Edits to a nanobody directed at an HTH psq-type domain-containing protein

The target is a protein containing a psq-type helix-turn-helix (HTH) domain, and the sequence used may cover only part of it. The binder is a nanobody (VHH) of 122 residues. Both chains are numbered sequentially, without an antibody numbering scheme.

Target sequence: MESKYTKRYTEEFKRDAIALVDSSGKTVTAVARELGISSESLRGWYRKAKAERGEGTPGELSSAEREELKRLRRENREQQQTIEILKKATAFFVKENDR

Starting nanobody sequence: QVQLVESGGGSAQPGGSLRLSCAVSGSNFRVRGMGWFRQAPGKQRELVARIKSEGGEKNYADSVKGRFTISRDNGWNTVYLQSNSLKPEDSAVYYCNVIVLSSSTEEHGLYWGQGTQVTVSS

The two are predicted to dock like this:
Amino acid sequence: MESKYTKRYTEEFKRDAIALVDSSGKTVTAVARELGISSESLRGWYRKAKAERGEGTPGELSSAEREELKRLRRENREQQQTIEILKKATAFFVKENDR
Amino acid sequence: QVQLVESGGGSAQPGGSLRLSCAVSGSNFRVRGMGWFRQAPGKQRELVARIKSEGGEKNYADSVKGRFTISRDNGWNTVYLQSNSLKPEDSAVYYCNVIVLSSSTEEHGLYWGQGTQVTVSS
Repeated sequence: MESKYTKRYTEEFKRDAIALVDSSGKTVTAVARELGISSESLRGWYRKAKAERGEGTPGELSSAEREELKRLRRENREQQQTIEILKKATAFFVKENDR
Repeated sequence: QVQLVESGGGSAQPGGSLRLSCAVSGSNFRVRGMGWFRQAPGKQRELVARIKSEGGEKNYADSVKGRFTISRDNGWNTVYLQSNSLKPEDSAVYYCNVIVLSSSTEEHGLYWGQGTQVTVSS
């Protein structure tokens, strides 16, 4: 039939759920259980909201975030290497043309 | 659209009882969970009780456990809150909420009733 699906939530839903965590004094897991939603989903929304406000401290990354970070770091290293090669090639060509 | 109609609020003596009802109506959605929250003046909204549509699991705030009972009529998409042994501290506006899955957008939505006042006095 269809490929995999990810549960979708309206932005208003997310905002209301985050506000309930802040107002209830309960853990993300407890609020998620009380709403009947995935605690992983609510935790992600909550962390994102805190980070966007600059209120988050550096903390533990999720497994998905760690894998994405590894991928981005690898890609960055590869891009830096490519930039260095292009810099050297460009410098070489500039010297040849000045001649 | 999802519509919530709350009823059953009012005044009670300490030790008394009230039964709150919340009917969910509309088309193109399935109910995933229903519950009751409350908010007293100067305080933040807090969960009172909640029931999942799948499996029927119930959760209660510690402050009402043993005194309040949440129930649901699946045939009519109505949730009830039987509130026994009422205390003055239970005075608040009680809000029904529902989580639905929209058939048209396939998104989960959270909806609130307009609230019903419960007053427990002298």

The target site comprises a loop from K7 to T10, a helical surface bearing F13, D16, A17, L20, S23 and S24, the loop residues G25 and K26, and a second helical patch of R33, E34 and L35, followed by G36. All structures and binding outcomes here are predictions, with no measured affinities behind them. Each step edits the running best and is compared with it, beginning with the starting nanobody, which cannot be placed reliably on the target.

Step 1 changes R to Y at position 50, in CDR2, and predicted binding is reduced. Neither version adopts a dependable pose, so contacts cannot explain the difference. The starting design remains the running best.

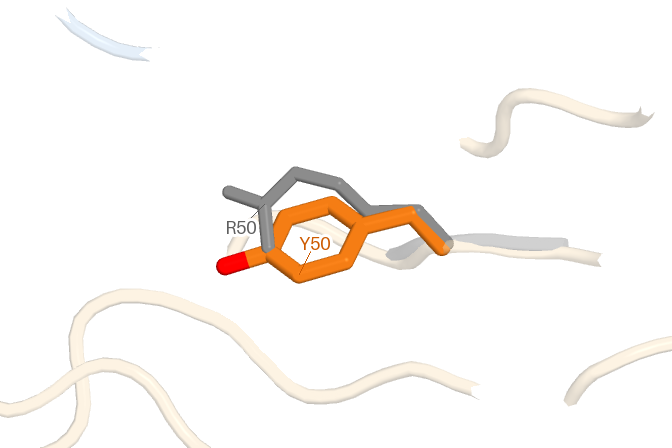
R to Y at position 50, with the old binder laid onto the new pose and no target residue close enough to draw; close-ups show old side chains in gray, new ones in orange and target residues in blue. Only one of the repeated predictions is pictured each time, with dashes for its possible hydrogen bonds; some don't hold up in repeat predictions, and the text doesn't count them.

Step 2 combines R to D at position 32 with G to S at position 33, both in CDR1, and is computed to be favorable. A defined pose emerges, although binder D32 makes no persistent contact and S33 only grazes target L35. The pair may act indirectly, through loop shape or charge, and neither edit can be credited alone. Both are carried forward.

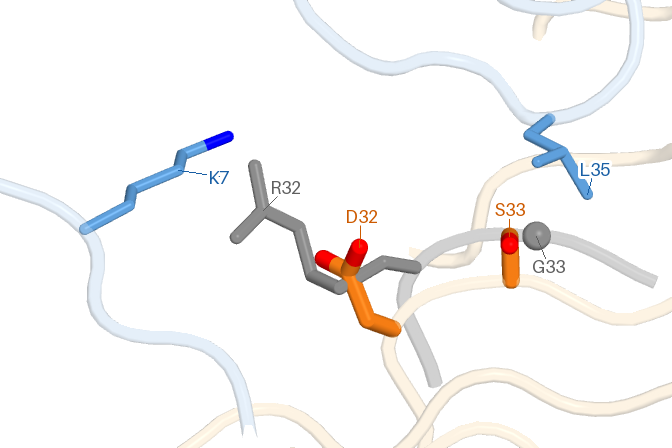
R to D at position 32 and G to S at position 33, with target K7 and L35.

Step 3 makes R to K at position 50 and E to T at position 106, in CDR3. Predicted binding is weaker. In the running best, binder R50 hydrogen-bonds to the backbone of target E34 and rests against L35, while binder E106 only brushes target R8. The variant has no reliable pose. Lysine keeps the charge but may lack the reach and hydrogen-bonding geometry of arginine, though the edits are not tested separately. Both are dropped.

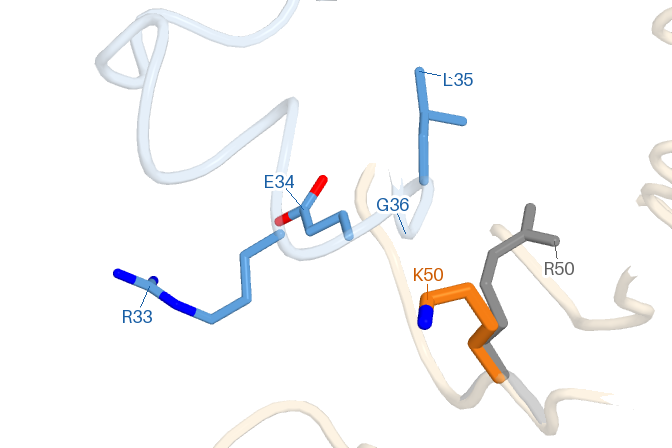
R to K at position 50, laid onto the earlier pose, with target R33, E34, L35 and G36.

In step 4, I to L at position 99, in CDR3, is predicted to weaken binding greatly. Binder I99 lies against target F13, and with leucine the pose becomes uncertain. The two side chains are equally large and similarly hydrophobic, which suggests that isoleucine's branch near the backbone matters for fit or local conformation. I99 stays.

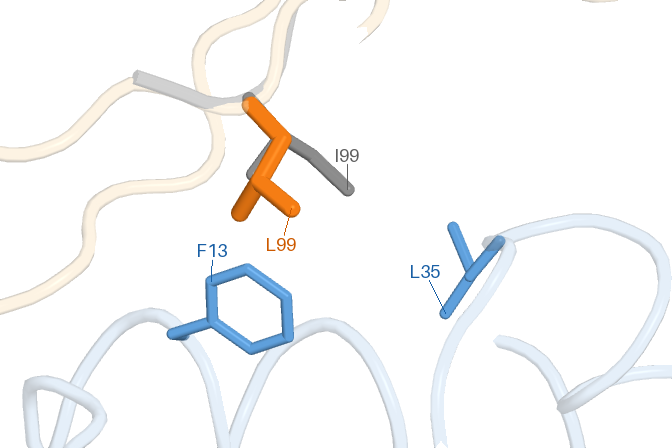
I to L at position 99, laid onto the earlier pose, with target F13 and L35.

Step 5 pairs R to N at position 50 with L to I at position 110, in CDR3, and is computed to be strongly unfavorable. Beforehand, binder R50 engages target E34 and L35, and binder L110 nestles among target F13, D16 and L35. Afterward, no trustworthy pose remains. Asparagine may be too short and isoleucine awkwardly branched, but their shares are unknown. Neither is kept.

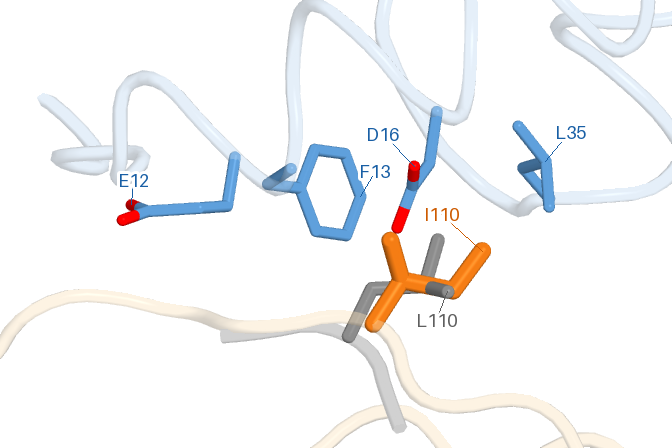
L to I at position 110, with target E12, F13, D16 and L35.

Step 6 changes R to T at position 50 alone, and predicted binding is reduced. The pose in which arginine bonds to the target E34 backbone and touches L35 gives way to an uncertain one. Since tyrosine, lysine and asparagine also appear in poorer variants, this position plausibly needs arginine's combination of a long stem and a flat, hydrogen-donating tip. R50 is retained.

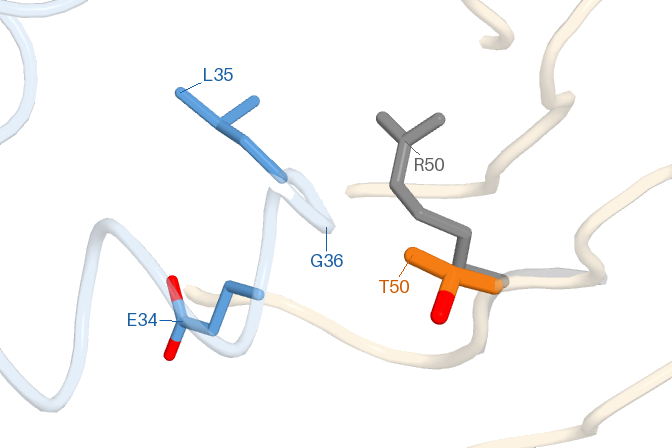
R to T at position 50, laid onto the earlier pose, with target E34, L35 and G36.

With E to Q at position 106 in step 7, predicted binding is essentially unchanged. Both side chains make only glancing contact with target R8, so the negative charge appears to contribute little despite the nearby arginine. The running best keeps E106.

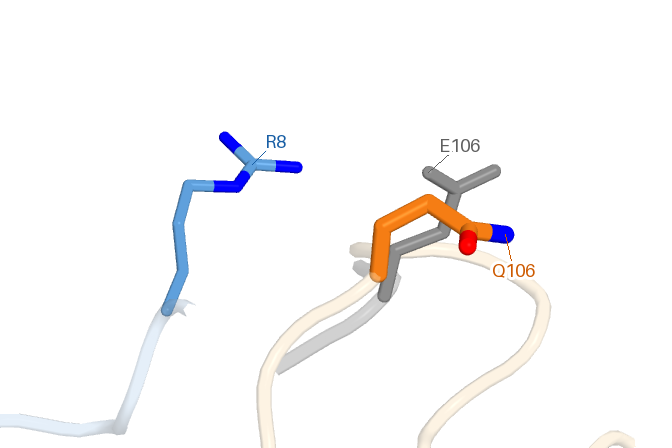
E to Q at position 106, with target R8.

Step 8, G to N at position 109 in CDR3, is computed to be about neutral. Glycine skims target T10 and F13, whereas asparagine sits against T10 and hydrogen-bonds to it. The new bond may merely repay the cost of taking polar groups away from water. The edit is not adopted.

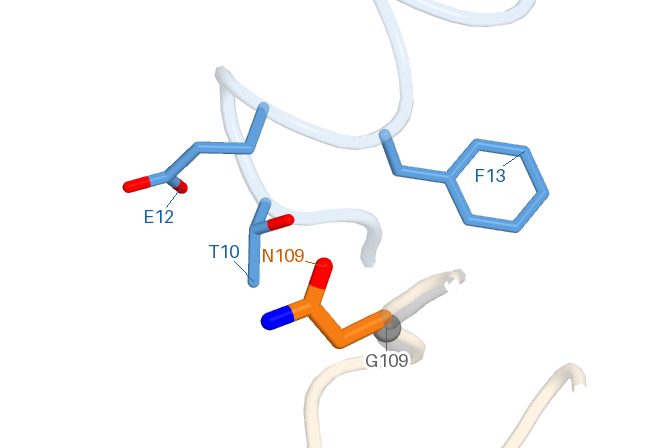
G to N at position 109, with target T10, E12 and F13.

Step 9 introduces E to F at position 106 and leaves predicted binding much the same. An aromatic ring can stack on arginine, but this one only brushes target R8, as the glutamate does. The position seems too peripheral to use the added surface, and E106 stays.

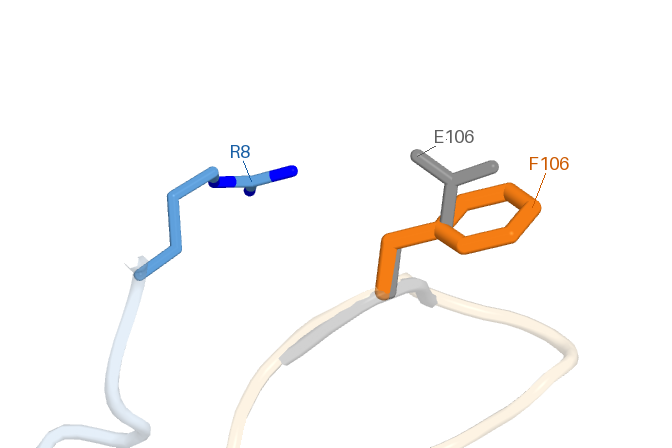
E to F at position 106, with target R8.

In step 10, N to D at position 28, in CDR1, has no clear effect on predicted binding. Neither residue maintains contact with the target, so the added charge has no evident partner. The running best stands.

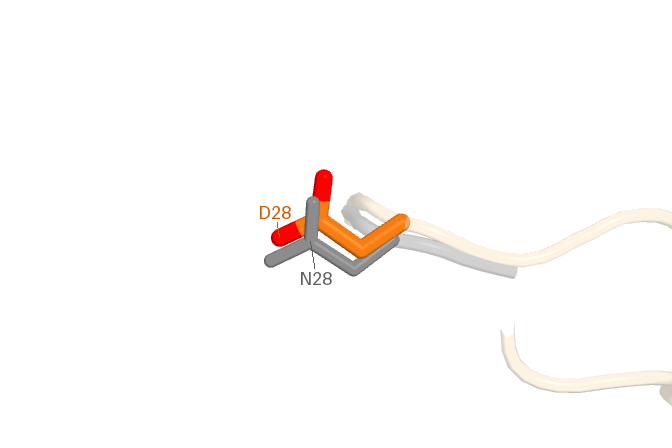
N to D at position 28, with the old binder laid onto the new pose and no target residue close enough to draw.

Step 11 changes I to R at position 99, and predicted binding is much weaker. The pose with isoleucine against target F13 is no longer supported. A long, charged side chain is probably a poor match for this nonpolar surface, in keeping with the narrow shape preference suggested by leucine. The edit is discarded.

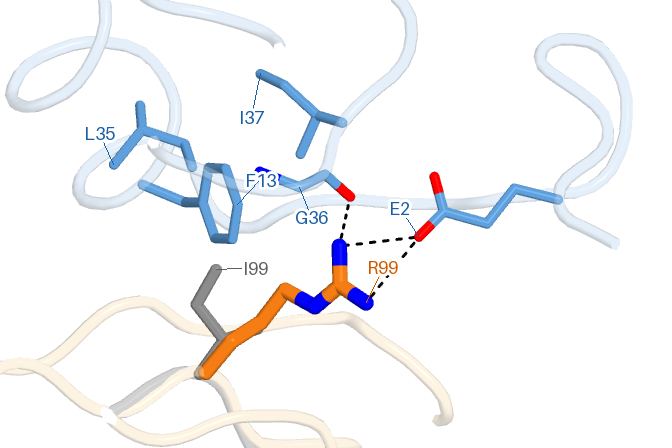
I to R at position 99, with target E2, F13, L35, G36 and I37.

For step 12, T to N at position 105 in CDR3, predicted binding is effectively unchanged. The backbone hydrogen bond with target R8 is present in both designs, and the choice between these small polar side chains appears not to matter. T105 remains.

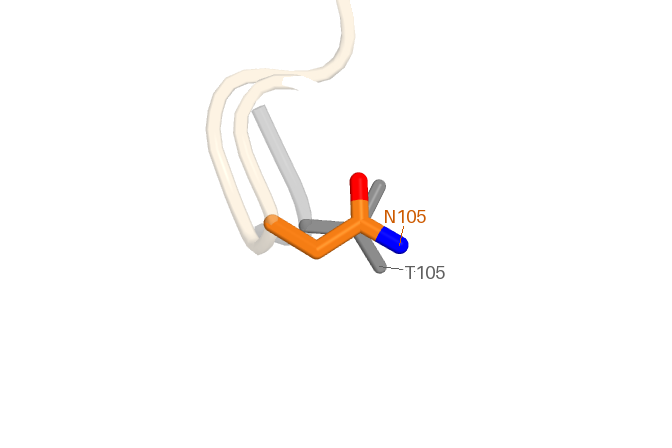
T to N at position 105, with no target residue close enough to draw.

Step 13 reverses a charge with E to K at position 106, and predicted binding holds about steady. Lysine still just grazes target R8, while binder H108 loses its packing against target F13 at no evident cost. Acidic, neutral, aromatic and basic residues thus perform alike at 106, consistent with an exposed side chain. The edit is not kept.

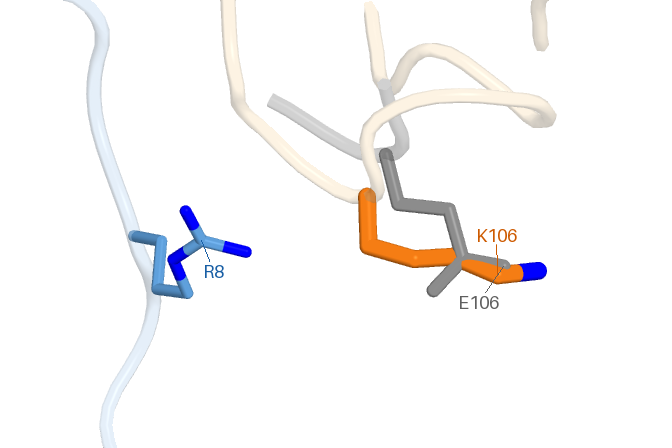
E to K at position 106, with target R8.

Step 14, I to W at position 99, is predicted to weaken binding sharply. The isoleucine contact with target F13 is replaced by no dependable arrangement, perhaps because the large ring cannot be accommodated. Together with leucine and arginine, this suggests that exact shape matters here beyond hydrophobicity. I99 is again retained.

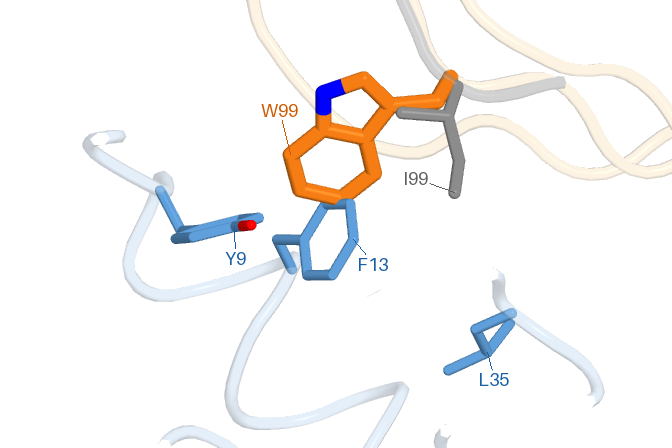
I to W at position 99, laid onto the earlier pose, with target Y9, F13 and L35.

Step 15 changes L to M at position 110, and predicted binding is improved. Methionine touches the same target residues as leucine, F13, D16 and L35, so new partners do not explain the gain. Its flexible, unbranched chain may settle more closely among them, a reading compatible with the poor result of the pair containing isoleucine here. M110 joins the running best.

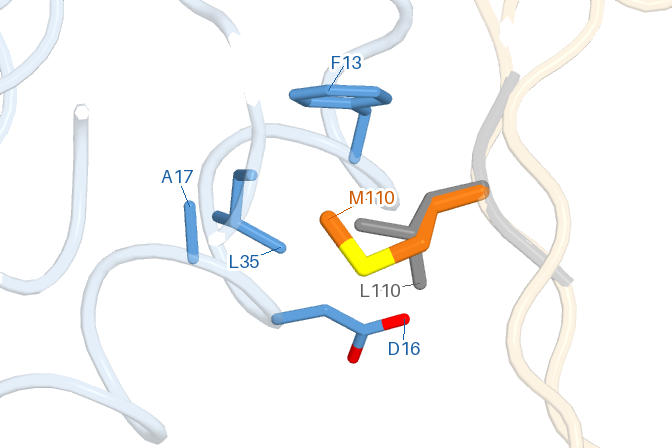
L to M at position 110, with target F13, D16, A17 and L35.

In step 16, K to F at position 52, in CDR2, is predicted to strengthen binding. Lysine makes only marginal contact with target G36, whereas phenylalanine lies against both L35 and G36. A flat, nonpolar ring plausibly suits a leucine beside a glycine, whose lack of a side chain allows close approach to the backbone. F52 is carried forward.

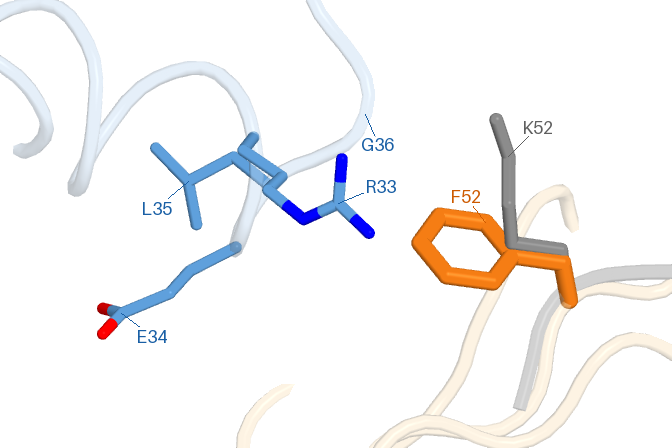
K to F at position 52, with target R33, E34, L35 and G36.

Step 17 makes two CDR3 edits, L to R at position 101 and E to L at position 107, and predicted binding is greatly reduced. Binder L101 has no lasting contact, while R101 forms a salt bridge with target E2. Binder E107 lies against target R8 and T10 and forms a salt bridge with R8. L107 instead packs against target K7, Y9 and F13 and makes backbone hydrogen bonds with R8 and T10. These are the contacts of binder H108 in the running best, suggesting that the loop slips by one residue. The slip or the lost salt bridge may outweigh the new contacts, but neither edit is isolated. Both are dropped.

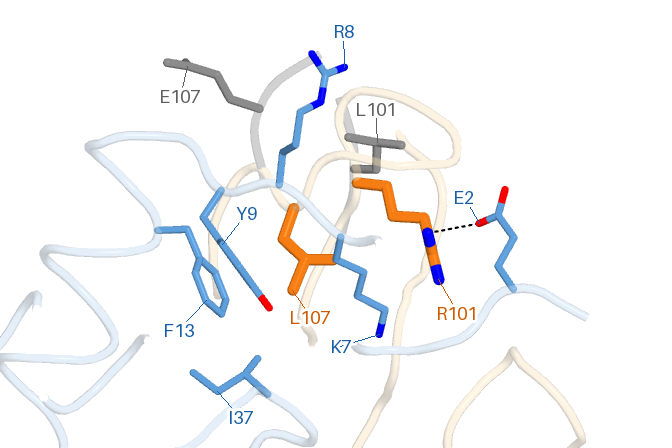
L to R at position 101 and E to L at position 107, with the old binder laid onto the new pose and target E2, K7, R8, Y9, F13 and I37.

Step 18 combines E to A at position 107 with H to Q at position 108 and is computed to be unfavorable. Binder A107 still touches target R8 but loses the salt bridge and the T10 contact. Binder Q108 preserves the histidine's backbone bonds with target R8 and T10 and its packing against Y9 and F13, but loses K7. Binder W112 gains a hydrogen bond to target D16, apparently without compensating. The lost salt bridge recurs from step 17 and is a plausible cause, though either edit could be responsible. Neither is kept.

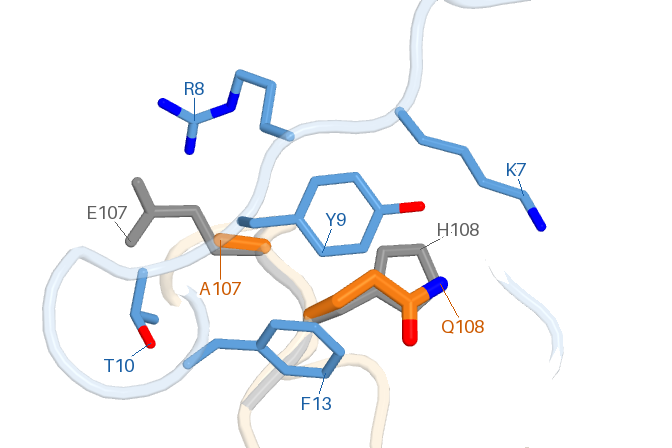
E to A at position 107 and H to Q at position 108, with target K7, R8, Y9, T10 and F13.

The best design overall is that of step 16, carrying D32, S33, F52 and M110. Its predicted binding is much stronger than that of the start, and its interface is modelled with moderate confidence.

Final nanobody sequence: QVQLVESGGGSAQPGGSLRLSCAVSGSNFRVDSMGWFRQAPGKQRELVARIFSEGGEKNYADSVKGRFTISRDNGWNTVYLQSNSLKPEDSAVYYCNVIVLSSSTEEHGMYWGQGTQVTVSS

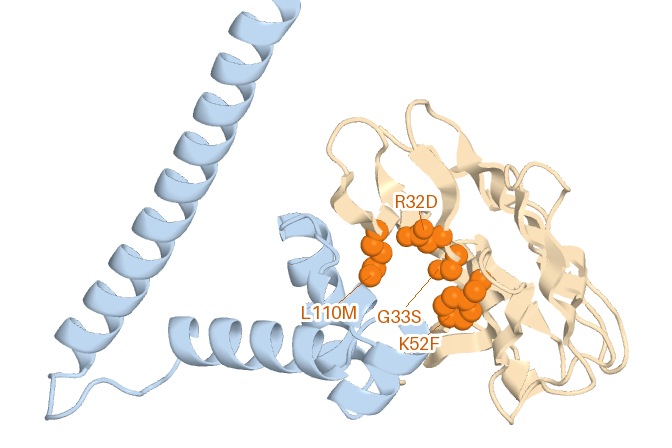
The whole final complex, with the target in pale blue, the binder in pale orange and side chains that differ from the start as orange spheres.

The predictions favor a binder that covers target F13 and L35 with closely fitting nonpolar side chains: isoleucine at binder position 99, flexible methionine at 110, and a phenylalanine ring at 52 spanning L35 and G36. They favor arginine at 50, hydrogen-bonded to the target E34 backbone. Along the target loop from K7 to T10, the preferred arrangement has backbone bonds from binder positions 105 and 108, histidine packing at 108, and glutamate at 107 paired with R8, although these last two side chains are tested only in combined edits. The CDR1 pair D32 and S33 is favored despite little direct contact. Untested framework residues complete the modelled interface, with binder F37 and W112 against target L20, Q44 against S24, and L47 against E34.

The substitutions tried at binder positions 28, 105, 106 and 109 are tolerated on their own but bring no predicted gain. The predictions argue against replacing I99, even with leucine, against replacing R50, and against giving up the salt bridge between binder E107 and target R8 for new contacts elsewhere.